User: The surface this minibinder covers is a patchwork of helices, strands and loops on a class I SAM-dependent methyltransferase from an unclassified Mesorhizobium.

Target: MTSQKSIFLSGEGDAWFERNLAALGHKGTDLVVSEMLSLQVQPKLIAEIGCGEGERLSLLRDKFGSACWGFDPSTKAVAHGRATYPDITFEIGTADRIDLPDSSVDTLIFGFCLYLTDPRDYFKIAAEADRVLADGGLVAILDFSPRHVFKNPYSHKPGVFAHKMDFSRFFTWNPAYRLISRRYTEHGTSFTYDENESICLDFVKKDWSKAFPKSPQY

Starting binder: GMSPRVAELRDELERLLEQAEDDDDPAAIHIAESLLEIVDEKAGDDPKLRQALRNKSGELAQFQARYPDDENLAAIAEVKRQIIRELQ

This is the structural model for those sequences.
């Protein structure tokens, strides 16, 4: 049985990178960087899953002075990132196994990767994120975020699907996790909302000190 | 064939490509060229065209998140959404 994880590790990650290489390096302000600045966070360690060649991580390093780690299934993207940003650590990997110590990450970013993961891995992905994220830390999720779950065929590879849902739900069921910021990125001049184009940047805070407050009536 | 409204929107994509070239905007050039290729290859097969355009949404959204102030990308994204709406 071929999983979507193994398809991206075996070639589609590199194919995606090669298709989009010419578009990279455009100057601008990244949405994740802008939101982190507005939240006034001071992370010591930032990790990004789906980091590609690392442009976002380089901006985060510059703005916050953080140690940065990037994980991507593309061997070519990782090689490009290592050559371009030798002070950032890049590893080949997927969302379901993050090679970092327990409670070591202050901000964990899922950079537009979850919609292409296999839904059968969702519990493992959430568990790995929770394992590496320090108490008081943030999970940033940049991805499709429709009001209803659905899937679309992925045109570059038969049998692969984009599975779309509100991925903040990986965490917000747990009282230790609280959605603290949600920004919609879809826009334009059209008057019609399109669920297939609904995209959010969510920040979810892990904070055990606020998970189970004392009852007001106790 | 391509409906008259989709043909108008394709012409708008060509105009936006010219604008992105004039602005030396590599991300917008890349996306506009990709969308034009998709429209030209799949015109006349509305379900396949709609599907291919929606599959491009992930890549376009990633560039818009990296370059949120890029007006060329925003305009291109709006035309893509309008084409998809015409195909429903």
């Amino acid at each position: 049985m071929t999983s979507q994880k193994s398809i991206f590790l075996s070639g589609e990650g590199d194919a995606w990178f090669e298709r989009n290489l010419a578009a990279l390096g455009h100057k601008g302000t990244d949405l994740v960087v802008s939101e982190m600045l507005s939240l006034q966070v001071q992370p010591k360690l930032i990790a990004e899953i789906g980091c590609g060649e690392g442009e976002r991580l380089s901006l985060l390093r510059d703005k916050f002075g953080s140690a940065c780690w990037g994980f991507d299934p593309s061997t070519k993207a990782v090689a490009h990132g290592r050559a371009t940003y030798p002070d950032i650590t890049f590893e080949i990997g997927t969302a379901d196994r993050i090679d970092l110590p327990d409670s070591s990450v202050d901000t964990l970013i899922f950079g537009f990767c979850l919609y292409l993961t296999d839904p059968r891995d969702y519990f493992k992905i959430a568990a790995e994120a929770d394992r590496v994220l320090a108490d008081g830390g943030l999970v940033a999720i940049l991805d499709f975020s429709p009001r209803h779950v659905f899937k679309n065929p992925y045109s570059h590879k038969p049998g692969v699907f984009a599975h779309k849902m509100d991925f903040s739900r990986f965490f917000t069921w747990n009282p230790a996790y609280r959605l603290i910021s949600r920004r919609y990125t879809e826009h334009g001049t059209s008057f019609t909302y399109d669920e297939n184009e609904s995209i959010c940047l969510d920040f979810v805070k892990k904070d055990w000190s606020k998970a189970f407050p004392k009852s007001p009536q106790y | 064939g391509m409906s008259p409204r989709v043909a108008e929107l394709r012409d708008e994509l060509e105009r936006l490509l010219e604008q992105a070239e004039d602005d030396d905007d590599p991300a917008a050039i890349h996306i506009a060229e990709s969308l034009l290729e998709i429209v030209d290859e799949k015109a006349g097969d509305d379900p396949k065209l709609r599907q291919a355009l929606r599959n491009k949404s992930g890549e376009l959204a990633q560039f818009q998140a990296r370059y949120p102030d890029d007006e060329n990308l925003a305009a291109i994204a709006e035309v893509k959404r309008q084409i998809i709406r015409e195909l429903q």

How do they fit together?

Advisor: The binder's third helix lies across the target's hydrophobic Trp16, Phe112, Phe144 and Ile199. Around that patch, binder Glu59 pairs with target Arg19, while binder arginines and a lysine meet target Glu53, Glu55, Asp194 and Glu197. Every structure and binding effect here is computed, not measured. Each variant is compared with the baseline, the best design so far.

User: What happens when the binder takes P26H, Q64L and E78L?

Advisor: The combination is predicted to be severely damaging, and no reliable pose emerges. Leucine cannot make binder Gln64's hydrogen bond to target His187, while binder Pro26 and Glu78 only graze the target. The blame cannot be divided.

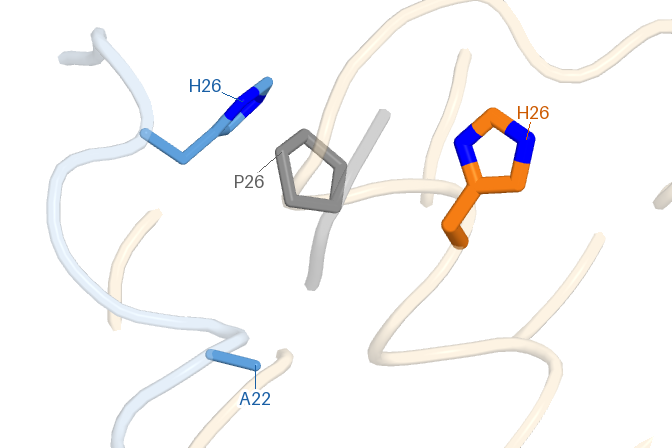
P26H overlaid on the baseline pose near target Ala22 and His26, with the old side chain gray, the new orange and target residues blue. Each close-up shows one of several predicted models, with close polar atoms joined by dashes; the text counts only contacts that most of the models share.

User: And Q62M, K80F and I84M?

Advisor: These are predicted to destabilize the complex greatly, leaving its arrangement uncertain. Binder Gln62 rests on target Trp16 and Phe112, and binder Ile84 is peripheral. Phenylalanine cannot replace binder Lys80's salt bridge to target Glu197, a plausible cost.

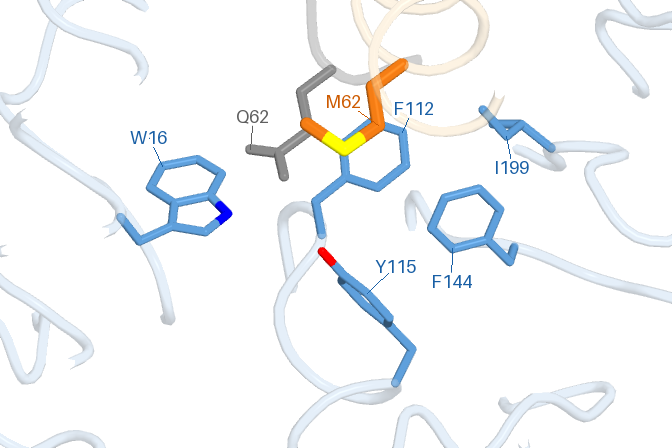
Q62M beside target Trp16, Phe112 and Tyr115.

User: What about G58L with R66F, in the third helix?

Advisor: Heavy damage is predicted. Binder Leu58 reaches target Tyr115, Phe144 and Tyr154, but binder Phe66 trades salt bridges with target Glu53 and Glu55 for packing against Arg56. The extra packing may not repay the lost charge pairing, or leucine may crowd a spot suited to glycine.

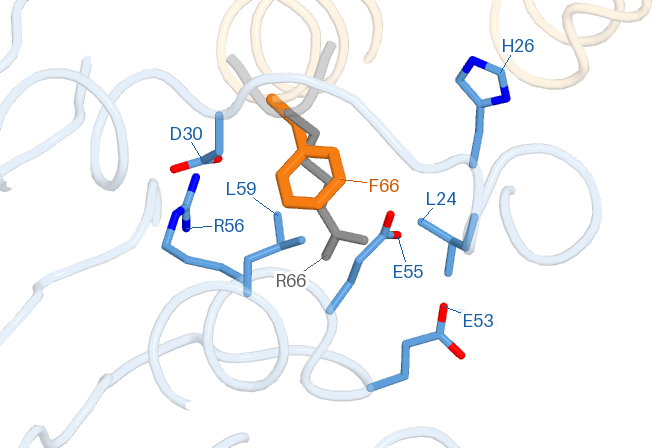
R66F among target Glu53, Glu55 and Arg56.

User: How do A61M and Q64K fare?

Advisor: They are predicted to stabilize the complex, and this variant becomes the baseline. The pose shifts: binder Met61 lies against target Glu186 and Glu197, where alanine touched Phe112 and Ile199. Binder Lys64 exchanges a hydrogen bond to target His187 for a salt bridge with Glu186. Longer reach and complementary charge could both contribute.

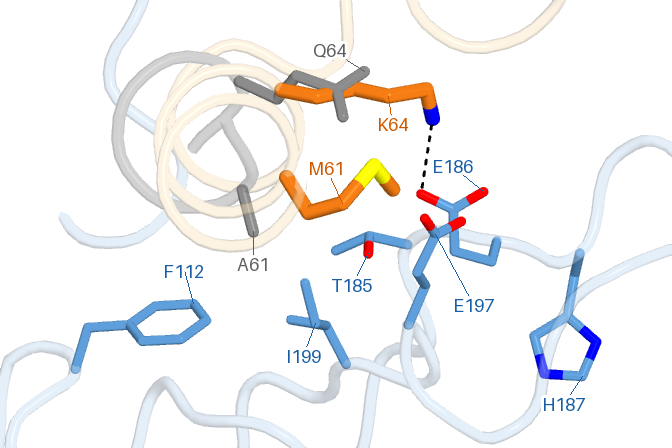
A61M and Q64K with target Phe112, Glu186, His187 and Glu197.

User: What do D24V, F63I and A65P do?

Advisor: The prediction is strongly damaging, with no dependable pose. Binder Asp24 is marginal, but binder Phe63 covers target Asn20 and Ala23, and binder Ala65 meets target Thr185 and Ile199. Proline lacks the backbone hydrogen a helix needs, so it may distort this segment.

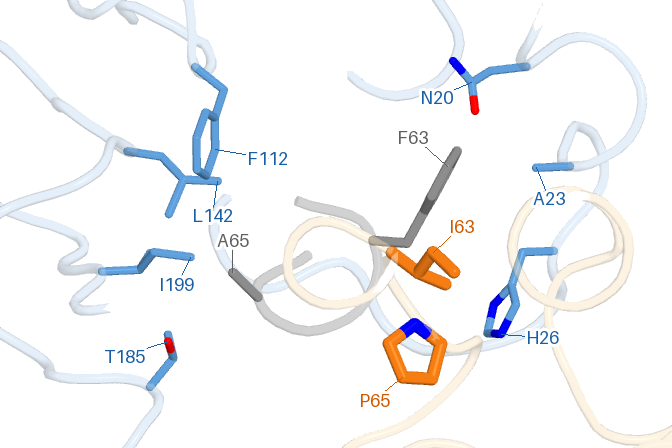
A65P and F63I overlaid on the baseline pose near target Asn20, Ala23 and Thr185.

User: Suppose the mutations are A65T, P68I and A74Q?

Advisor: That set is predicted to be advantageous and carries forward. Binder Thr65 now sits against target Leu31 and Leu142, with a backbone hydrogen bond to Leu31. Binder Ile68 keeps proline's contact with target Leu31 and bonds backbone to backbone with Thr29, possibly helped by the amide hydrogen that proline lacks. Binder position 74 stays off the target.

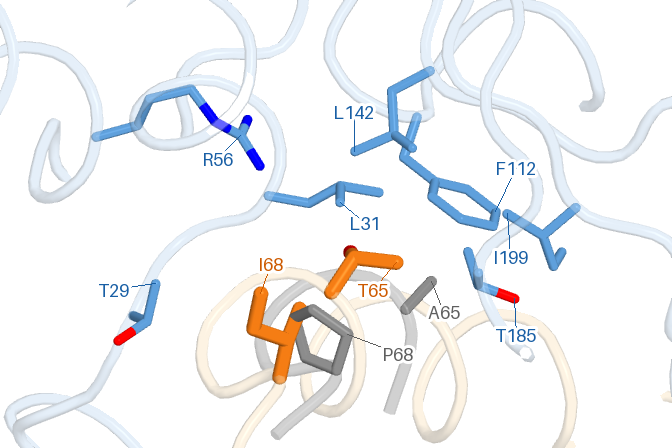
A65T and P68I beside target Thr29, Leu31 and Leu142.

User: How about M61Q, T65A and I68F?

Advisor: A large destabilization is predicted. Binder Gln61 retains the packing on target Phe112 and Ile199 that methionine makes in this baseline, adding hydrogen bonds to Glu186 and Glu197. Binder Ala65 stops packing on target Leu31, and binder Phe68 swings toward target Arg183 and Thr185. The backbone bonds survive, so side-chain fit may be the problem.

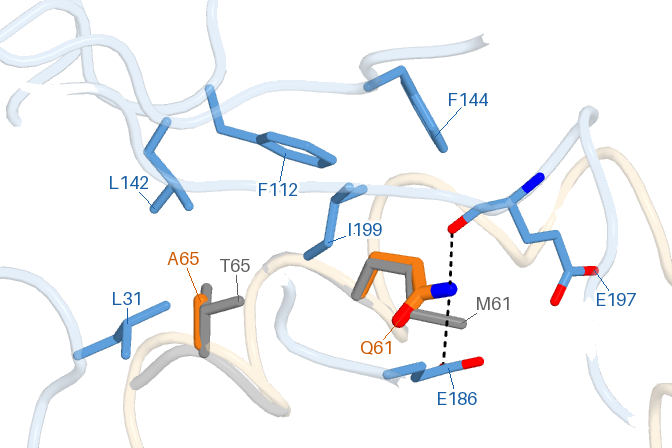
M61Q and T65A with target Leu31, Phe112, Glu186 and Glu197.

User: What follows from Q51N and E59R?

Advisor: The pair is predicted to be damaging. Binder position 51 gives up only a faint touch on target Pro153. Binder Glu59 pairs with target Arg19 and hydrogen-bonds to Asn20, whereas arginine puts positive charge beside Arg19. Repulsion is a likely contributor.

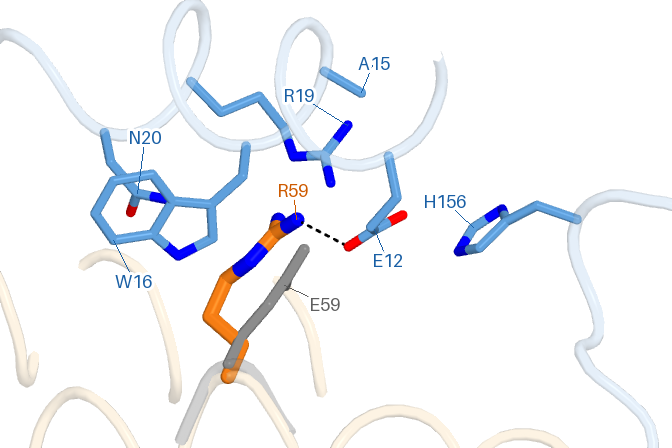
E59R near target Trp16, Arg19 and Asn20.

User: And E59R alongside F63M and R81F?

Advisor: This variant is also predicted to destabilize the complex. Binder Arg59 keeps only packing on target Trp16, and binder Met63 reaches target Asn20 but misses Ala23 and Leu24. Binder Phe81 finds new contacts with target His187, Thr192 and Asp194. Both Arg59 variants lose the Arg19 salt bridge, suggesting a preference for acid there.

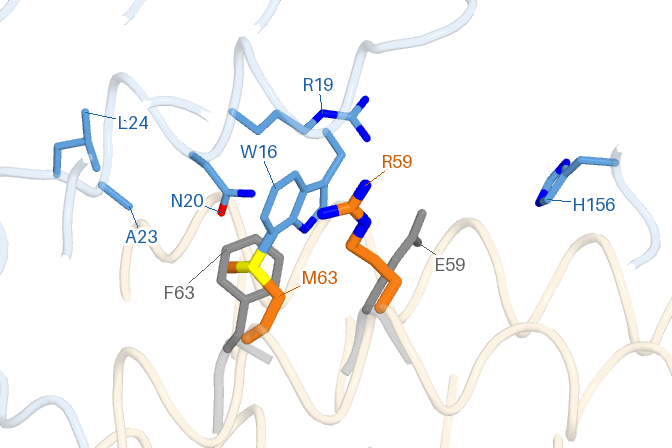
E59R and F63M facing target Trp16, Arg19, Asn20 and Ala23.

User: Where do D25P, R54L and K80Q lead?

Advisor: They are predicted to be highly damaging. Binder position 25 still just brushes target His26. Binder Leu54 forfeits the salt bridge to target Asp194, and binder Gln80 the one to target Glu197. This acidic loop probably favors positive partners.

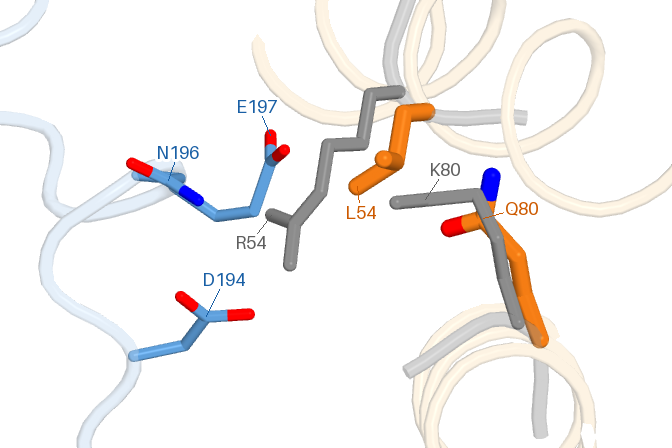
R54L and K80Q opposite target Asp194, Asn196 and Glu197.

User: What if K80Q comes with D25Q and R81F?

Advisor: The complex is predicted to be sharply destabilized, with no trustworthy pose. Binder Asp25 and Arg81 make little or no baseline contact, so binder Lys80's bridge to target Glu197 is again a suspect, though it is never changed alone.

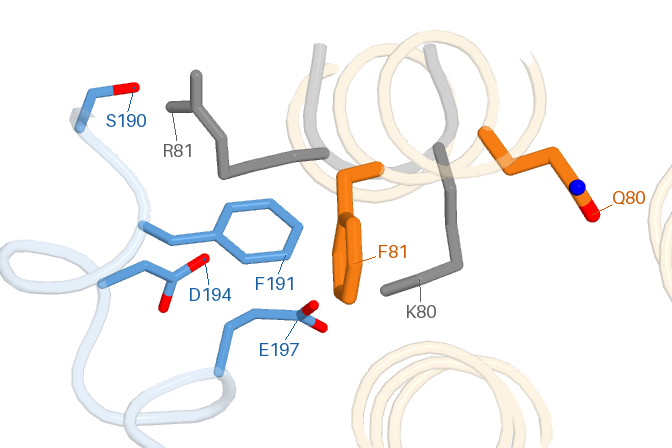
R81F and K80Q overlaid on the baseline pose near target Ser190, Asp194 and Glu197.

User: What is the effect of E41K and R50L?

Advisor: They are predicted to be tolerated, with essentially no change, so the baseline stays. Neither binder position holds a contact before or after, which may explain the indifference, although binder Glu59 loses its hydrogen bond to target Asn20.

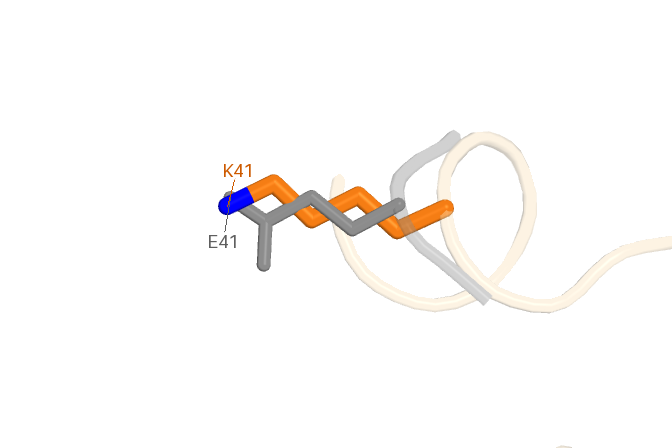
E41K, with no target residue near enough to draw.

User: And Y67P with R81H?

Advisor: Severe damage is predicted, and the binder cannot be placed reliably. Binder Tyr67 lies along target His26 and Lys27, hydrogen-bonding to the His26 backbone and Glu55. Proline offers neither an aromatic ring nor a hydroxyl. Binder Arg81 has no stable contact to lose.

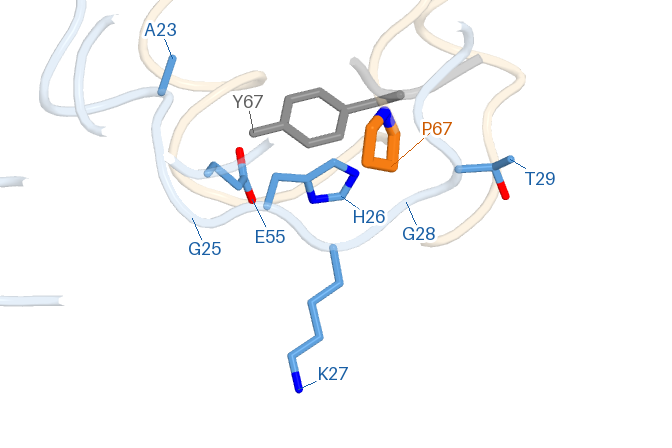
Y67P overlaid on the baseline pose by target His26, Lys27 and Glu55.

User: How do H30Y, Q62N and Y67F compare?

Advisor: Together they are predicted to be damaging. Binder Phe67 keeps the ring packing but loses tyrosine's hydrogen bonds. The shorter binder Asn62 drops the bond to target Tyr115, and binder Tyr30 drops histidine's bond to target Asn20. These polar losses may add up.

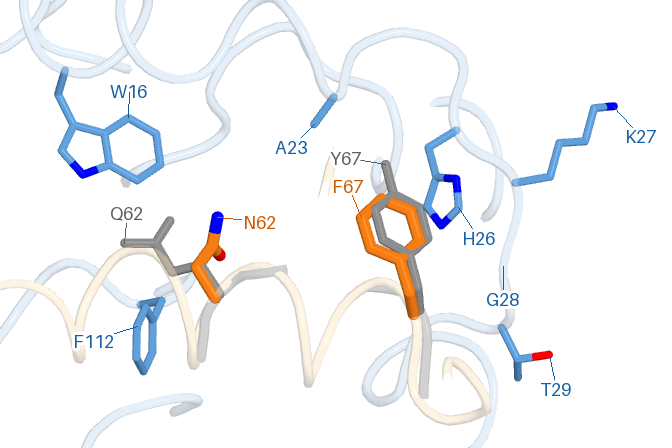
Y67F and Q62N with target Trp16, His26, Lys27 and Phe112.

User: What about Q51R, R54S and Y67W?

Advisor: Destabilization is the predicted result. Binder Trp67 keeps the bond to target His26 and extends to Gly28, but loses Glu55. Binder Ser54 lets go of target Asp194 and Asn196, and binder Arg51 finds no partner. Either lost link to an acid could matter.

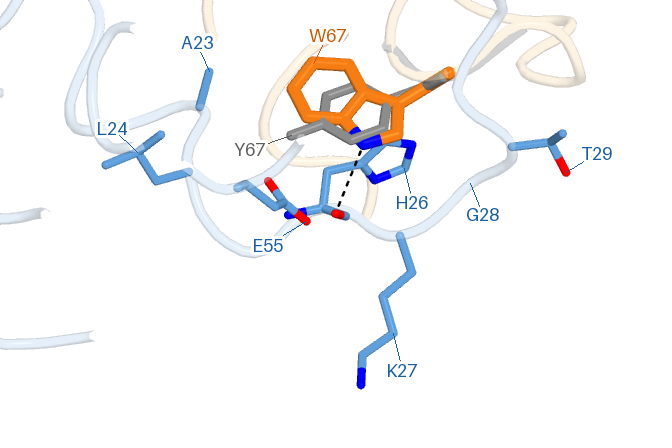
Y67W along target His26, Lys27, Gly28 and Glu55.

User: What comes of K56S, E71K and I84V?

Advisor: These mutations are predicted to be advantageous, giving a new baseline. None of the old side chains holds the target, and among the new ones only binder Ser56 grazes target Ser155. Elsewhere, binder Arg54's backbone gains a bond to target Asn196 while other bonds vanish. The contacts do not clearly explain the gain.

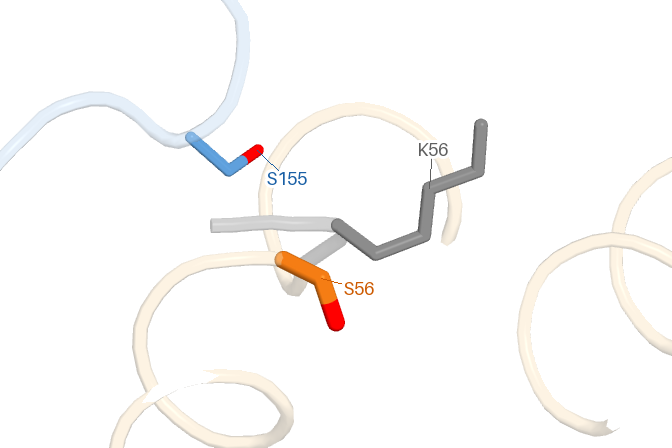
K56S near target Ser155.

User: And P26M with F63W?

Advisor: They are predicted to destabilize the complex severely, leaving no credible pose. Binder Pro26 rests on target His26, and binder Phe63 fits against target Asn20, Ala23 and Leu24. Tryptophan may be too bulky there, or losing proline may alter the start of the second helix.

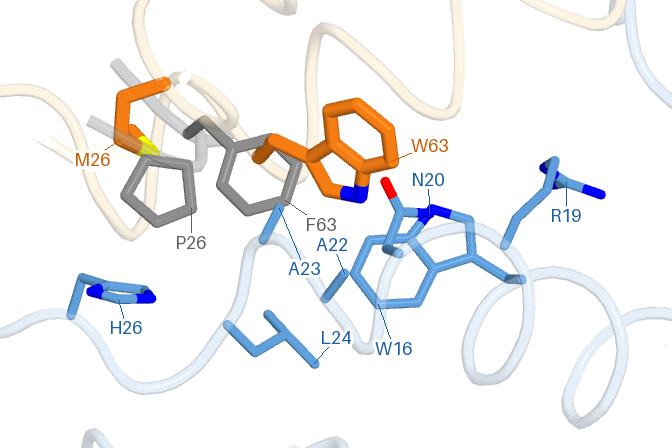
F63W and P26M overlaid on the baseline pose near target Asn20, Ala23, Leu24 and His26.

User: Which design comes out best overall?

Advisor: The one carrying K56S, A61M, Q64K, A65T, P68I, E71K, A74Q and I84V. It is predicted to be far more favorable than the start, with a confidently modelled interface.

Final binder: GMSPRVAELRDELERLLEQAEDDDDPAAIHIAESLLEIVDEKAGDDPKLRQALRNSSGELMQFKTRYIDDKNLQAIAEVKRQIVRELQ

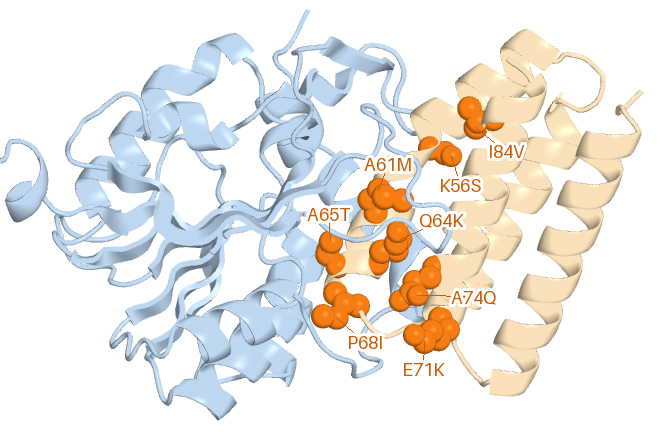
The whole final complex, target pale blue and binder pale orange, with side chains that differ from the start as orange spheres.

User: So what does this target want from a binder?

Advisor: The predictions favor a helix with a hydrophobic center and matched charges around it, though mutations come in groups, so individual preferences are inferences. In the center, binder Met61 covers target Phe112, Phe144 and Ile199, binder Gln62 reaches target Tyr115, and binder Phe63 fits target Ala23 and Leu24. Branched side chains at binder Thr65 and Ile68 pack on target Leu31 while their backbones bond to Leu31 and Thr29. Binder Tyr67 supplies a ring for target His26 and Lys27 and a hydroxyl for Glu55.

For charge, the predictions favor an acid at binder 59, facing target Arg19, and bases at binder 66, facing target Glu53 and Glu55, and at binder 54 and 80, beside the target's Asp194 to Glu197 loop. They disfavor removing or reversing those charges, putting proline at binder 65 or 67, and replacing binder Phe63 or Tyr67, even with another aromatic residue.